# Shaping a minibinder against a bacterial tRNA hydroxylase

The target is a bacterial tRNA-(Ms[2]io[6]A)-hydroxylase: MLSLRHKTPVAWAENAILNMDALLLDHAACERKAAAMGMSFVVKYPDRLKIIDPLIHFAREELEHFQQVCRLLVRRNLVLDHDEPDLYVNLIHKKVRTGREERFLDRLVVASVIEARGTERLALLTDVVEDPELKALYRRLTRAEDRHKDLFLELATHYFDSRNIEERLDYFLDEEAAAIQAVPFRSAIH

The starting design is a 64-residue minibinder: SDKDFKKGLTMLAKSMGLSDKQIKTAVLILEDFLEALDDDDDDEDEDEEILAFIGEVIEFLKNN

In silico complex, binder last:
Amino acid sequence: MLSLRHKTPVAWAENAILNMDALLLDHAACERKAAAMGMSFVVKYPDRLKIIDPLIHFAREELEHFQQVCRLLVRRNLVLDHDEPDLYVNLIHKKVRTGREERFLDRLVVASVIEARGTERLALLTDVVEDPELKALYRRLTRAEDRHKDLFLELATHYFDSRNIEERLDYFLDEEAAAIQAVPFRSAIH
Amino acid sequence: SDKDFKKGLTMLAKSMGLSDKQIKTAVLILEDFLEALDDDDDDEDEDEEILAFIGEVIEFLKNN
């Protein structure tokens, strides 16, 4: 069972909303990257037939979320551009093993843990944002993302036994907690 | 190569009538996708799947 080992403090959310434009741009980038990540599994592991439809569906849902955030960007006269490197994600991904089966398991576990952090932070942002339109958007996206938090671990059960999954989950929950604490607060989901 | 995929995406999206803003969005999605593939080695089988993904991105943006 996935349980994050560091709780995001309310101070993070209070700081993140100080620059809502930057936060929305980063949020859009996170949704875009989640869709790309889902599709990358389909491309890299075409023989894993049981993940194909779920991850295509996941990618389509993430693109819909991206579009919803983009509509808000347009109304605020914000233009998409390249985002800053995500140090949190990079710190975690560099710990992924290199064997084909090991990498497949680790990527599924990492996806689950990163999605869980994003959901935890969207929920916190929902609480602190005062603009009714932003609050409604973040509430909707938090509910949608809550369904995704277990998806990748469920997919792993088709190919790996529970002991292997729990060992890697235990490892990456610690690495995730260290990574999220190692990066500075900024107006970004992570 | 990544440059070749981005150029091909741009040319195809223009031919299908996507705006400059839609093309920029498509390129960002493609860049994320190529990064997520973790390209230790290029694989010609992956090229066909990358091109199929490019087509899906263009259709999504054109319809939304």
């Amino acid at each position: 069972m996935l349980s994050l080992r560091h709780k995001t403090p309310v101070a993070w959310a209070e700081n993140a909303i100080l620059n809502m434009d930057a936060l929305l741009l980063d949020h859009a980038a996170c949704e875009r990257k989640a869709a790309a990540m889902g599709m990358s599994f389909v491309v890299k592991y075409p023989d894993r037939l049981k993940i194909i439809d779920p991850l295509i569906h996941f990618a389509r849902e993430e693109l819909e979320h991206f579009q919803q955030v983009c509509r808000l960007l347009v109304r605020r006269n914000l233009v998409l551009d390249h985002d800053e490197p995500d140090l949190y994600v990079n710190l975690i991904h560099k710990k992924v093993r290199t064997g084909r089966e090991e990498r497949f398991l680790d990527r599924l576990v990492v996806a689950s843990v990163i999605e869980a952090r994003g959901t935890e932070r969207l929920a916190l942002l929902t609480d602190v944002v005062e603009d009714p339109e932003l609050k409604a958007l973040y509430r909707r996206l938090t509910r949608a993302e809550d369904r995704h938090k277990d998806l990748f671990l469920e997919l792993a059960t088709h190919y790996f036994d529970s002991r292997n999954i729990e060992e890697r989950l235990d490892y990456f929950l610690d690495e995730e907690a260290a990574a999220i604490q190692a990066v500075p607060f900024r107006s970004a989901i992570h | 190569s990544d440059k070749d995929f981005k150029k091909g995406l741009t040319m195809l999206a223009k031919s299908m009538g996507l705006s400059d803003k839609q093309i920029k969005t498509a390129v960002l999605i493609l860049e994320d996708f190529l990064e997520a593939l973790d390209d230790d080695d290029d694989d010609e089988d992956e090229d066909e799947e990358i091109l199929a993904f490019i087509g899906e991105v263009i259709e999504f943006l054109k319809n939304n």

The target site is mostly helical. It offers hydrophobic side chains, including Met39, Val43, Leu63 and Phe66, among charged ones such as Arg32, Lys44 and Arg60, and a loop contributes Leu80 and Asp81.

Every structure and effect described here comes from computer prediction, not measurement. Each mutant is built on, and compared with, the best design so far, called the baseline. Mutations always refer to the binder.

## Helix 2 and its surroundings

What K24N/D32W/F33L produces is weaker predicted binding. It removes two charges from helix 2 and adds a bulky indole. Neither this mutant nor the starting design can be placed reliably on the target, so contacts cannot explain the loss.

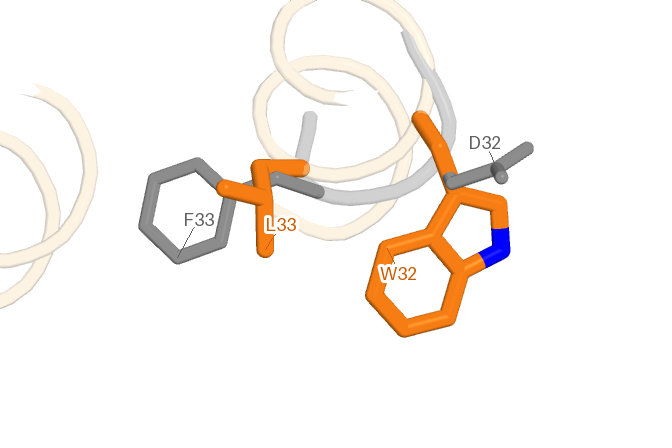
D32W and F33L, with the old binder laid onto the new pose; old side chains are gray, new ones orange and target residues blue, though none is near enough to draw here. In every panel, a dashed line is a polar contact in that particular model; some don't hold up in repeat predictions, and the text doesn't count them.

With L28H/F33Q/A36V in place, the binder is predicted to underperform the baseline. Two hydrophobic side chains on helix 2 turn polar and a small one grows, with no dependable binding mode to interpret.

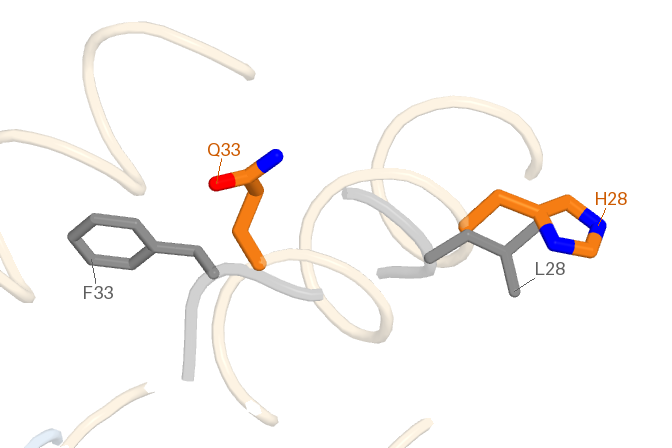
L28H and F33Q, with the old binder overlaid on the new pose and no target residue close enough to show.

In the T25K mutant, the modelled interaction weakens. A long, positive side chain replaces a short, polar one on helix 2, but its partners are uncertain.

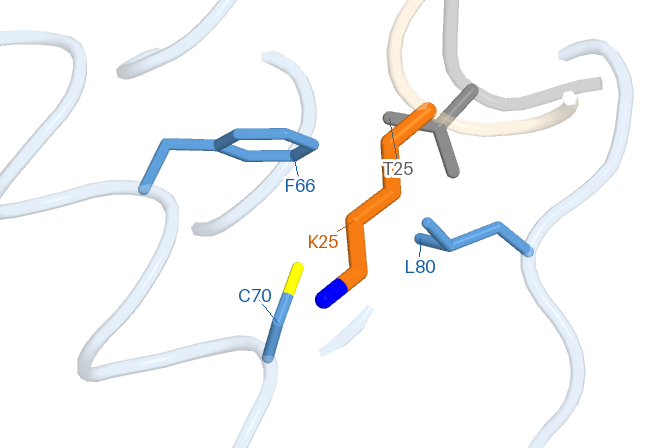
T25K with target Phe66, Cys70 and Leu80.

K24P/E31D/D38H gives weaker computed binding. Proline may disturb helix 2, although the unresolved complex cannot confirm this, and either accompanying mutation could contribute.

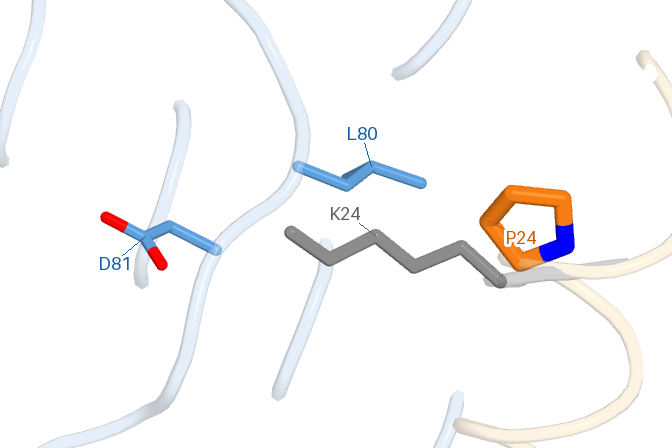
K24P with target Leu80 and Asp81.

With I29E/D32E/F33D, the binder is expected to trail the baseline. Acids replace two hydrophobic residues on helix 2, perhaps removing surface that could be buried, but the docking remains uncertain.

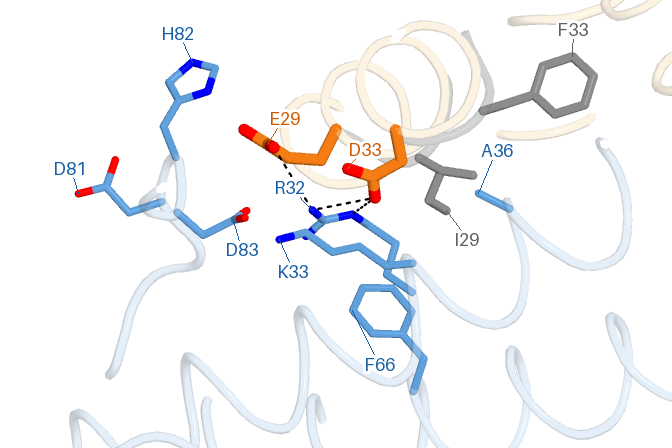
I29E and F33D with target residues including Arg32, Lys33 and Phe66.

In E31T/E46F/N64V, the predicted interaction is weakened. Helices 2 and 3 each lose an acid and the last residue turns hydrophobic. No trustworthy contacts explain the result.

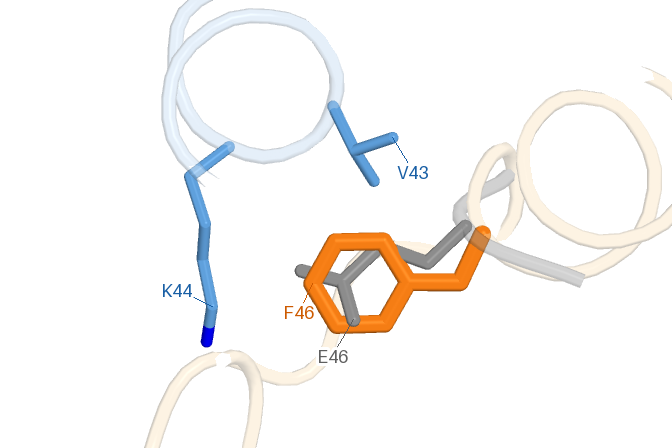
E46F with target Val43 and Lys44.

K24R/L37F/D38H yields weaker modelled binding. Helix 2 keeps a positive charge and gains a ring, while the following loop loses an acid. The binder's placement is still unsettled.

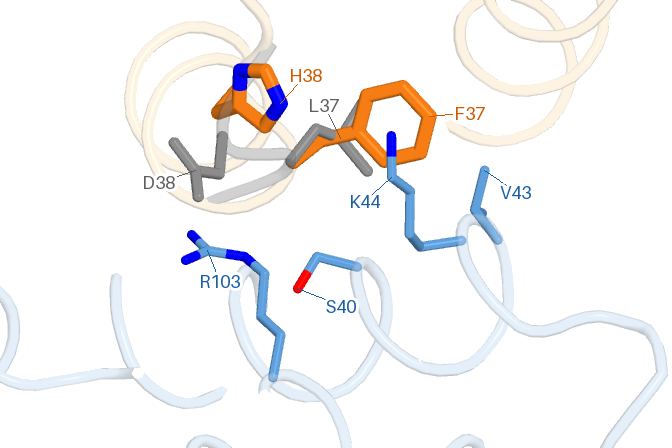
L37F and D38H with target Ser40, Val43, Lys44 and Arg103.

Carrying T25M/I29K/F33M/L37S, the binder is predicted to fall short of the baseline. These positions line one face of helix 2, but without a reliable complex their effects remain unexplained. The starting design stays the baseline.

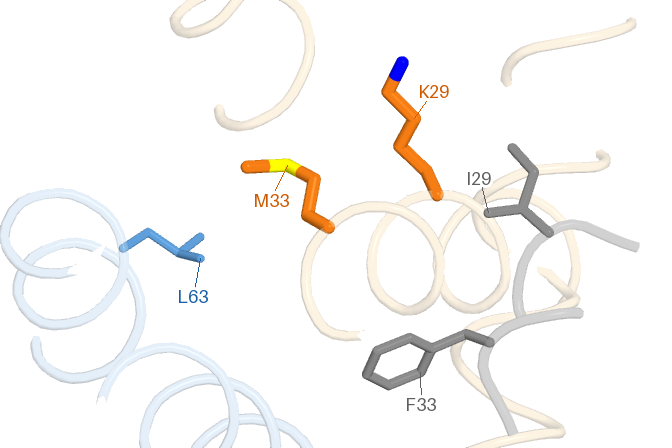
F33M and I29K with target Leu63, the old binder superimposed on the new pose.

## The patch around target Met39 and Val43

In G8A/F33L/E49L, the predicted interaction is greatly strengthened, and this mutant becomes the baseline. The binder now has a defined position. Its Leu33, on helix 2, rests against target Met39 and Ser40, while its Leu49, on helix 3, meets target Val43 and Pro46. Ala8, on binder helix 1, makes no lasting target contact.

Leucine plausibly suits the nonpolar Val43 and Pro46 better than glutamate does, and alanine may steady a helix better than glycine. No single mutation can take the credit, and F33L has already appeared in a mutant that fared worse.

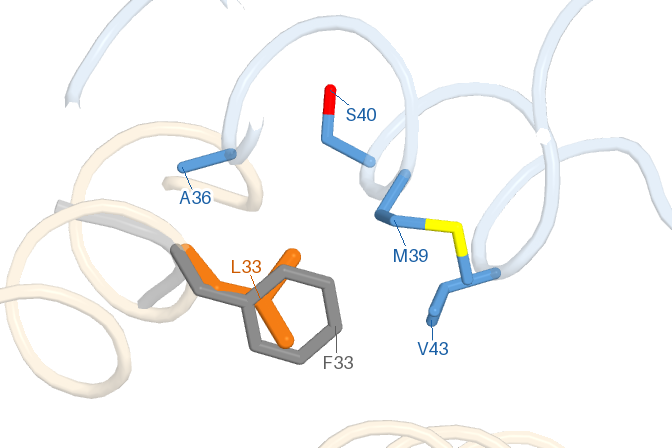
F33L with target Ala36, Met39, Ser40 and Val43.

## Around the target's charged residues

What I29T/D32E/D38N produces is much weaker predicted binding. In the baseline, binder Ile29 lies against target Arg32. Binder Asp32 forms a salt bridge with that arginine and touches target Lys33, and Asp38 in the binder's loop pairs with target Arg103. The mutant has no reliable placement, possibly because it alters packing, salt-bridge reach and charge at once.

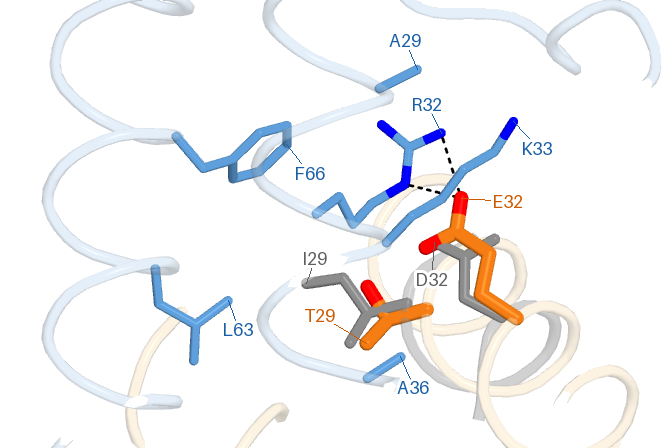
D32E and I29T with target residues including Arg32, Lys33 and Leu63.

With E31M/E46K/F60M in place, the binder is predicted to fall far below the baseline. Binder position 31 loses its hydrogen bond to target His82. On helix 3, Lys46 still touches target Val43 and Lys44, but like charges replace the salt bridge to the latter. Binder Met60 keeps target Leu63 and Gln67 while losing Glu64, and binder Leu49 slips off target Pro46. Any of these losses could matter.

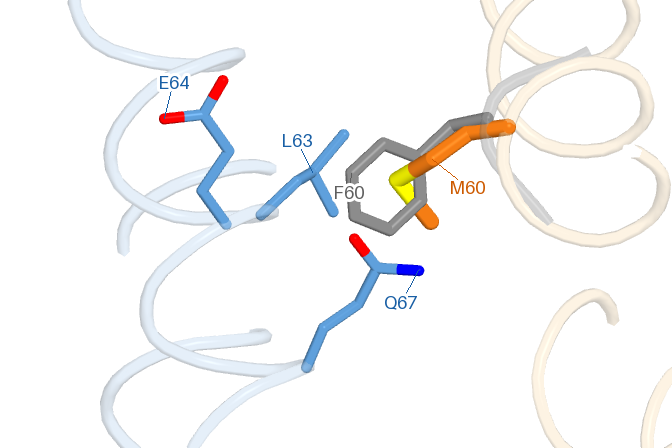
F60M with target Leu63, Glu64 and Gln67.

In the single mutant I29T, the modelled interaction is greatly weakened, and the defined binding mode disappears. This mutation alone is therefore enough for a large loss. Threonine is smaller and more polar than isoleucine, which suggests that the hydrocarbon stem of target Arg32 needs a hydrophobic partner.

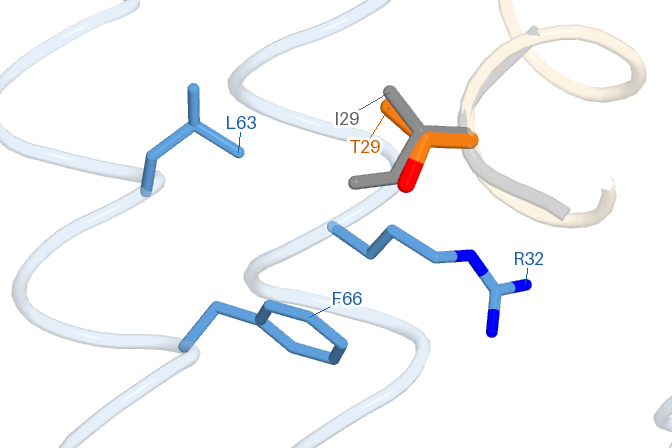
I29T with target Arg32, Leu63 and Phe66.

L28M/I29W/L49M/I50L gives far weaker computed binding. Beforehand, binder Leu28 touches target Arg32, Asp81 and His82, binder Ile29 touches Arg32, and binder Leu49 and Ile50 share target Val43. Afterwards, no contacts can be trusted. All the replacements are hydrophobic, so shape probably matters too. Tryptophan may be too large, though it is not tested alone.

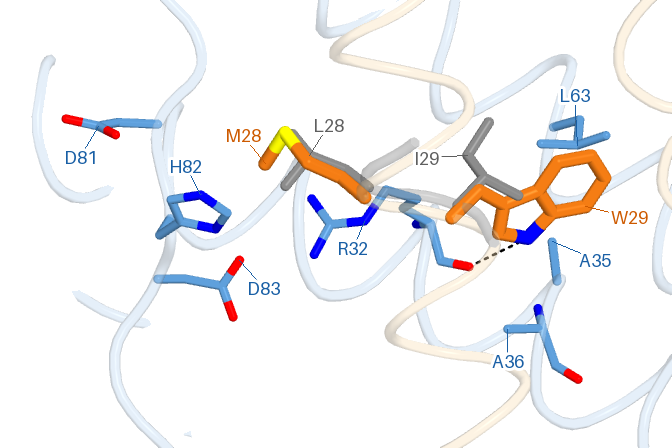
L28M and I29W with target residues including Arg32, Leu63, Asp81 and His82.

## Opposite target Met39 and Ser40

With M11K/L33F/L49E, the binder is expected to lag far behind the baseline. Position 11, on helix 1, has no steady target contact before or after. The restored Phe33 keeps target Met39 and Ser40 and adds Val43, while the restored Glu49 keeps target Val43 but loses Pro46.

Elsewhere, binder Asp39 gains a salt bridge to target Arg103, but binder Ile50, Glu56 and Phe60 lose target Val43, Arg60 and Glu64, respectively. The larger ring or the returning charge may be displacing helix 3.

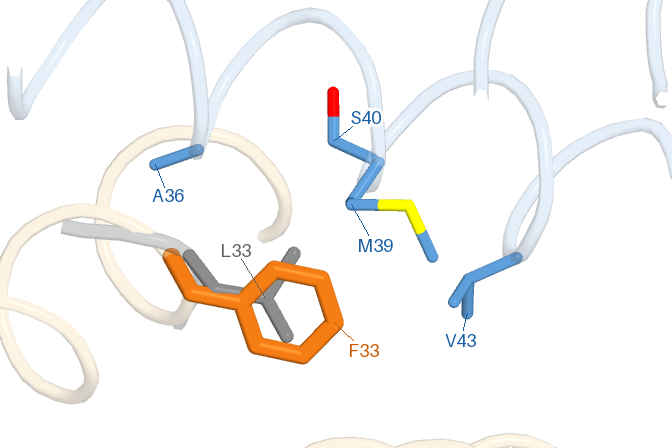
L33F with target Ala36, Met39, Ser40 and Val43.

In L33V, the predicted interaction is sharply weakened and the docking becomes uncertain. Valine is shorter than leucine and less favorable in a helix, so it may fail to reach target Met39 and Ser40 or may unsettle helix 2. G8A/F33L/E49L remains the baseline.

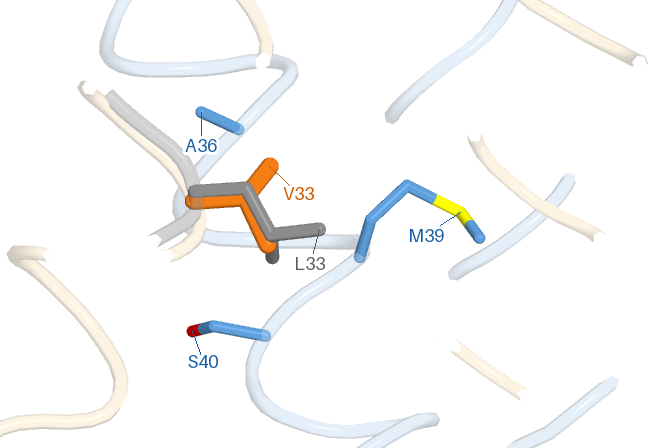
L33V with target Ala36, Met39 and Ser40.

## Target Leu63, Phe66 and the Leu80 loop

L28M/E56M/V57L/L61F produces tighter predicted binding, and all four mutations are carried forward. Binder Met28 keeps target Arg32 and exchanges Asp81 and His82 for Leu80. On helix 3, Met56 trades a salt bridge with target Arg60 for packing against that arginine and Met39. Two previously unengaged binder positions now reach the target: Leu57 meets Leu63, and Phe61 just grazes Phe66.

Binder Leu33 also gains target Val43, while binder Lys24 loses its hydrogen bond to the target's Leu80 backbone and its packing and salt bridge with Asp81. Broader hydrophobic coverage seems to outweigh these losses, though the individual contributions are unknown.

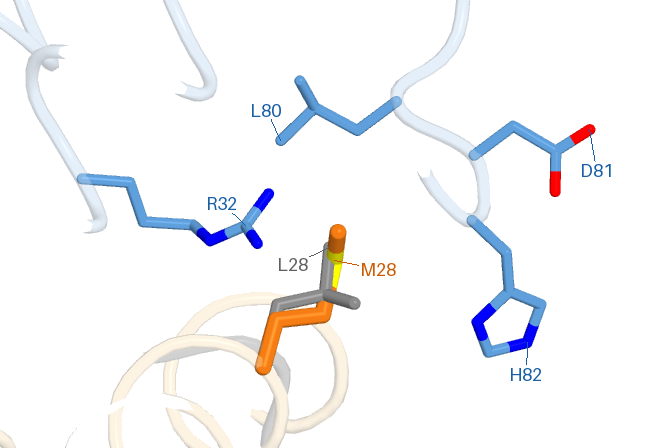
L28M with target Arg32, Leu80, Asp81 and His82.

With T25K in place, the binder is predicted to outbind the baseline, and the mutation is kept. Like threonine, lysine lies against target Phe66 and Leu80, but it also reaches Gln67 with a hydrogen bond. Binder Lys24 regains its hydrogen bond to the backbone of target Leu80 and packs against that residue. Binder Ile29 gains target Phe66, while binder Leu33 loses target Val43.

The same mutation lowers predicted binding in the starting design. Its long stem and polar tip probably help only once the rest of the interface holds helix 2 in position.

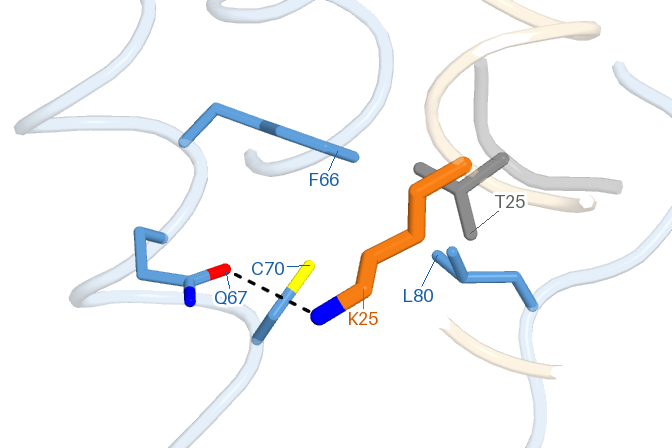
T25K with target Phe66, Gln67, Cys70 and Leu80.

## The whole interface

The best design overall carries G8A/T25K/L28M/F33L/E49L/E56M/V57L/L61F, with a confidently modelled interface and far better predicted binding than the start: SDKDFKKALTMLAKSMGLSDKQIKKAVMILEDLLEALDDDDDDEDEDELILAFIGMLIEFFKNN

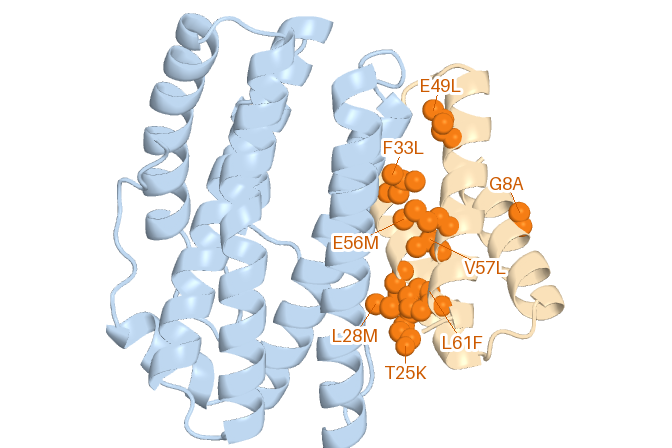
The final complex, with the target pale blue, the binder pale orange and side chains that differ from the start as orange spheres.

The predictions favor a hydrophobic face spanning binder helices 2 and 3. The clearest evidence is for Ile29, against target Arg32, Leu63 and Phe66, and Leu33, against target Met39 and Ser40. Around them, binder Leu37, Leu49 and Ile50 cover target Val43, binder Phe53 and Met56 cover target Met39, and binder Leu57, Phe60 and Phe61 cover target Leu63 and Phe66. Binder Met28 extends the packing to target Leu80.

They also favor complementary polar partners: acids at binder positions 32, 38, 46 and 59 for target Arg32, Arg103, Lys44 and Arg60, respectively, and, once the binder is seated, lysines at 24 and 25 for the target's Leu80 backbone and Gln67. Most of these are not tested individually.

The predictions argue most directly against a smaller, polar residue at binder position 29 or a shorter one at 33. Combined mutants also suggest avoiding large aromatics at those two positions, an acid at 49 and a positive charge at 46.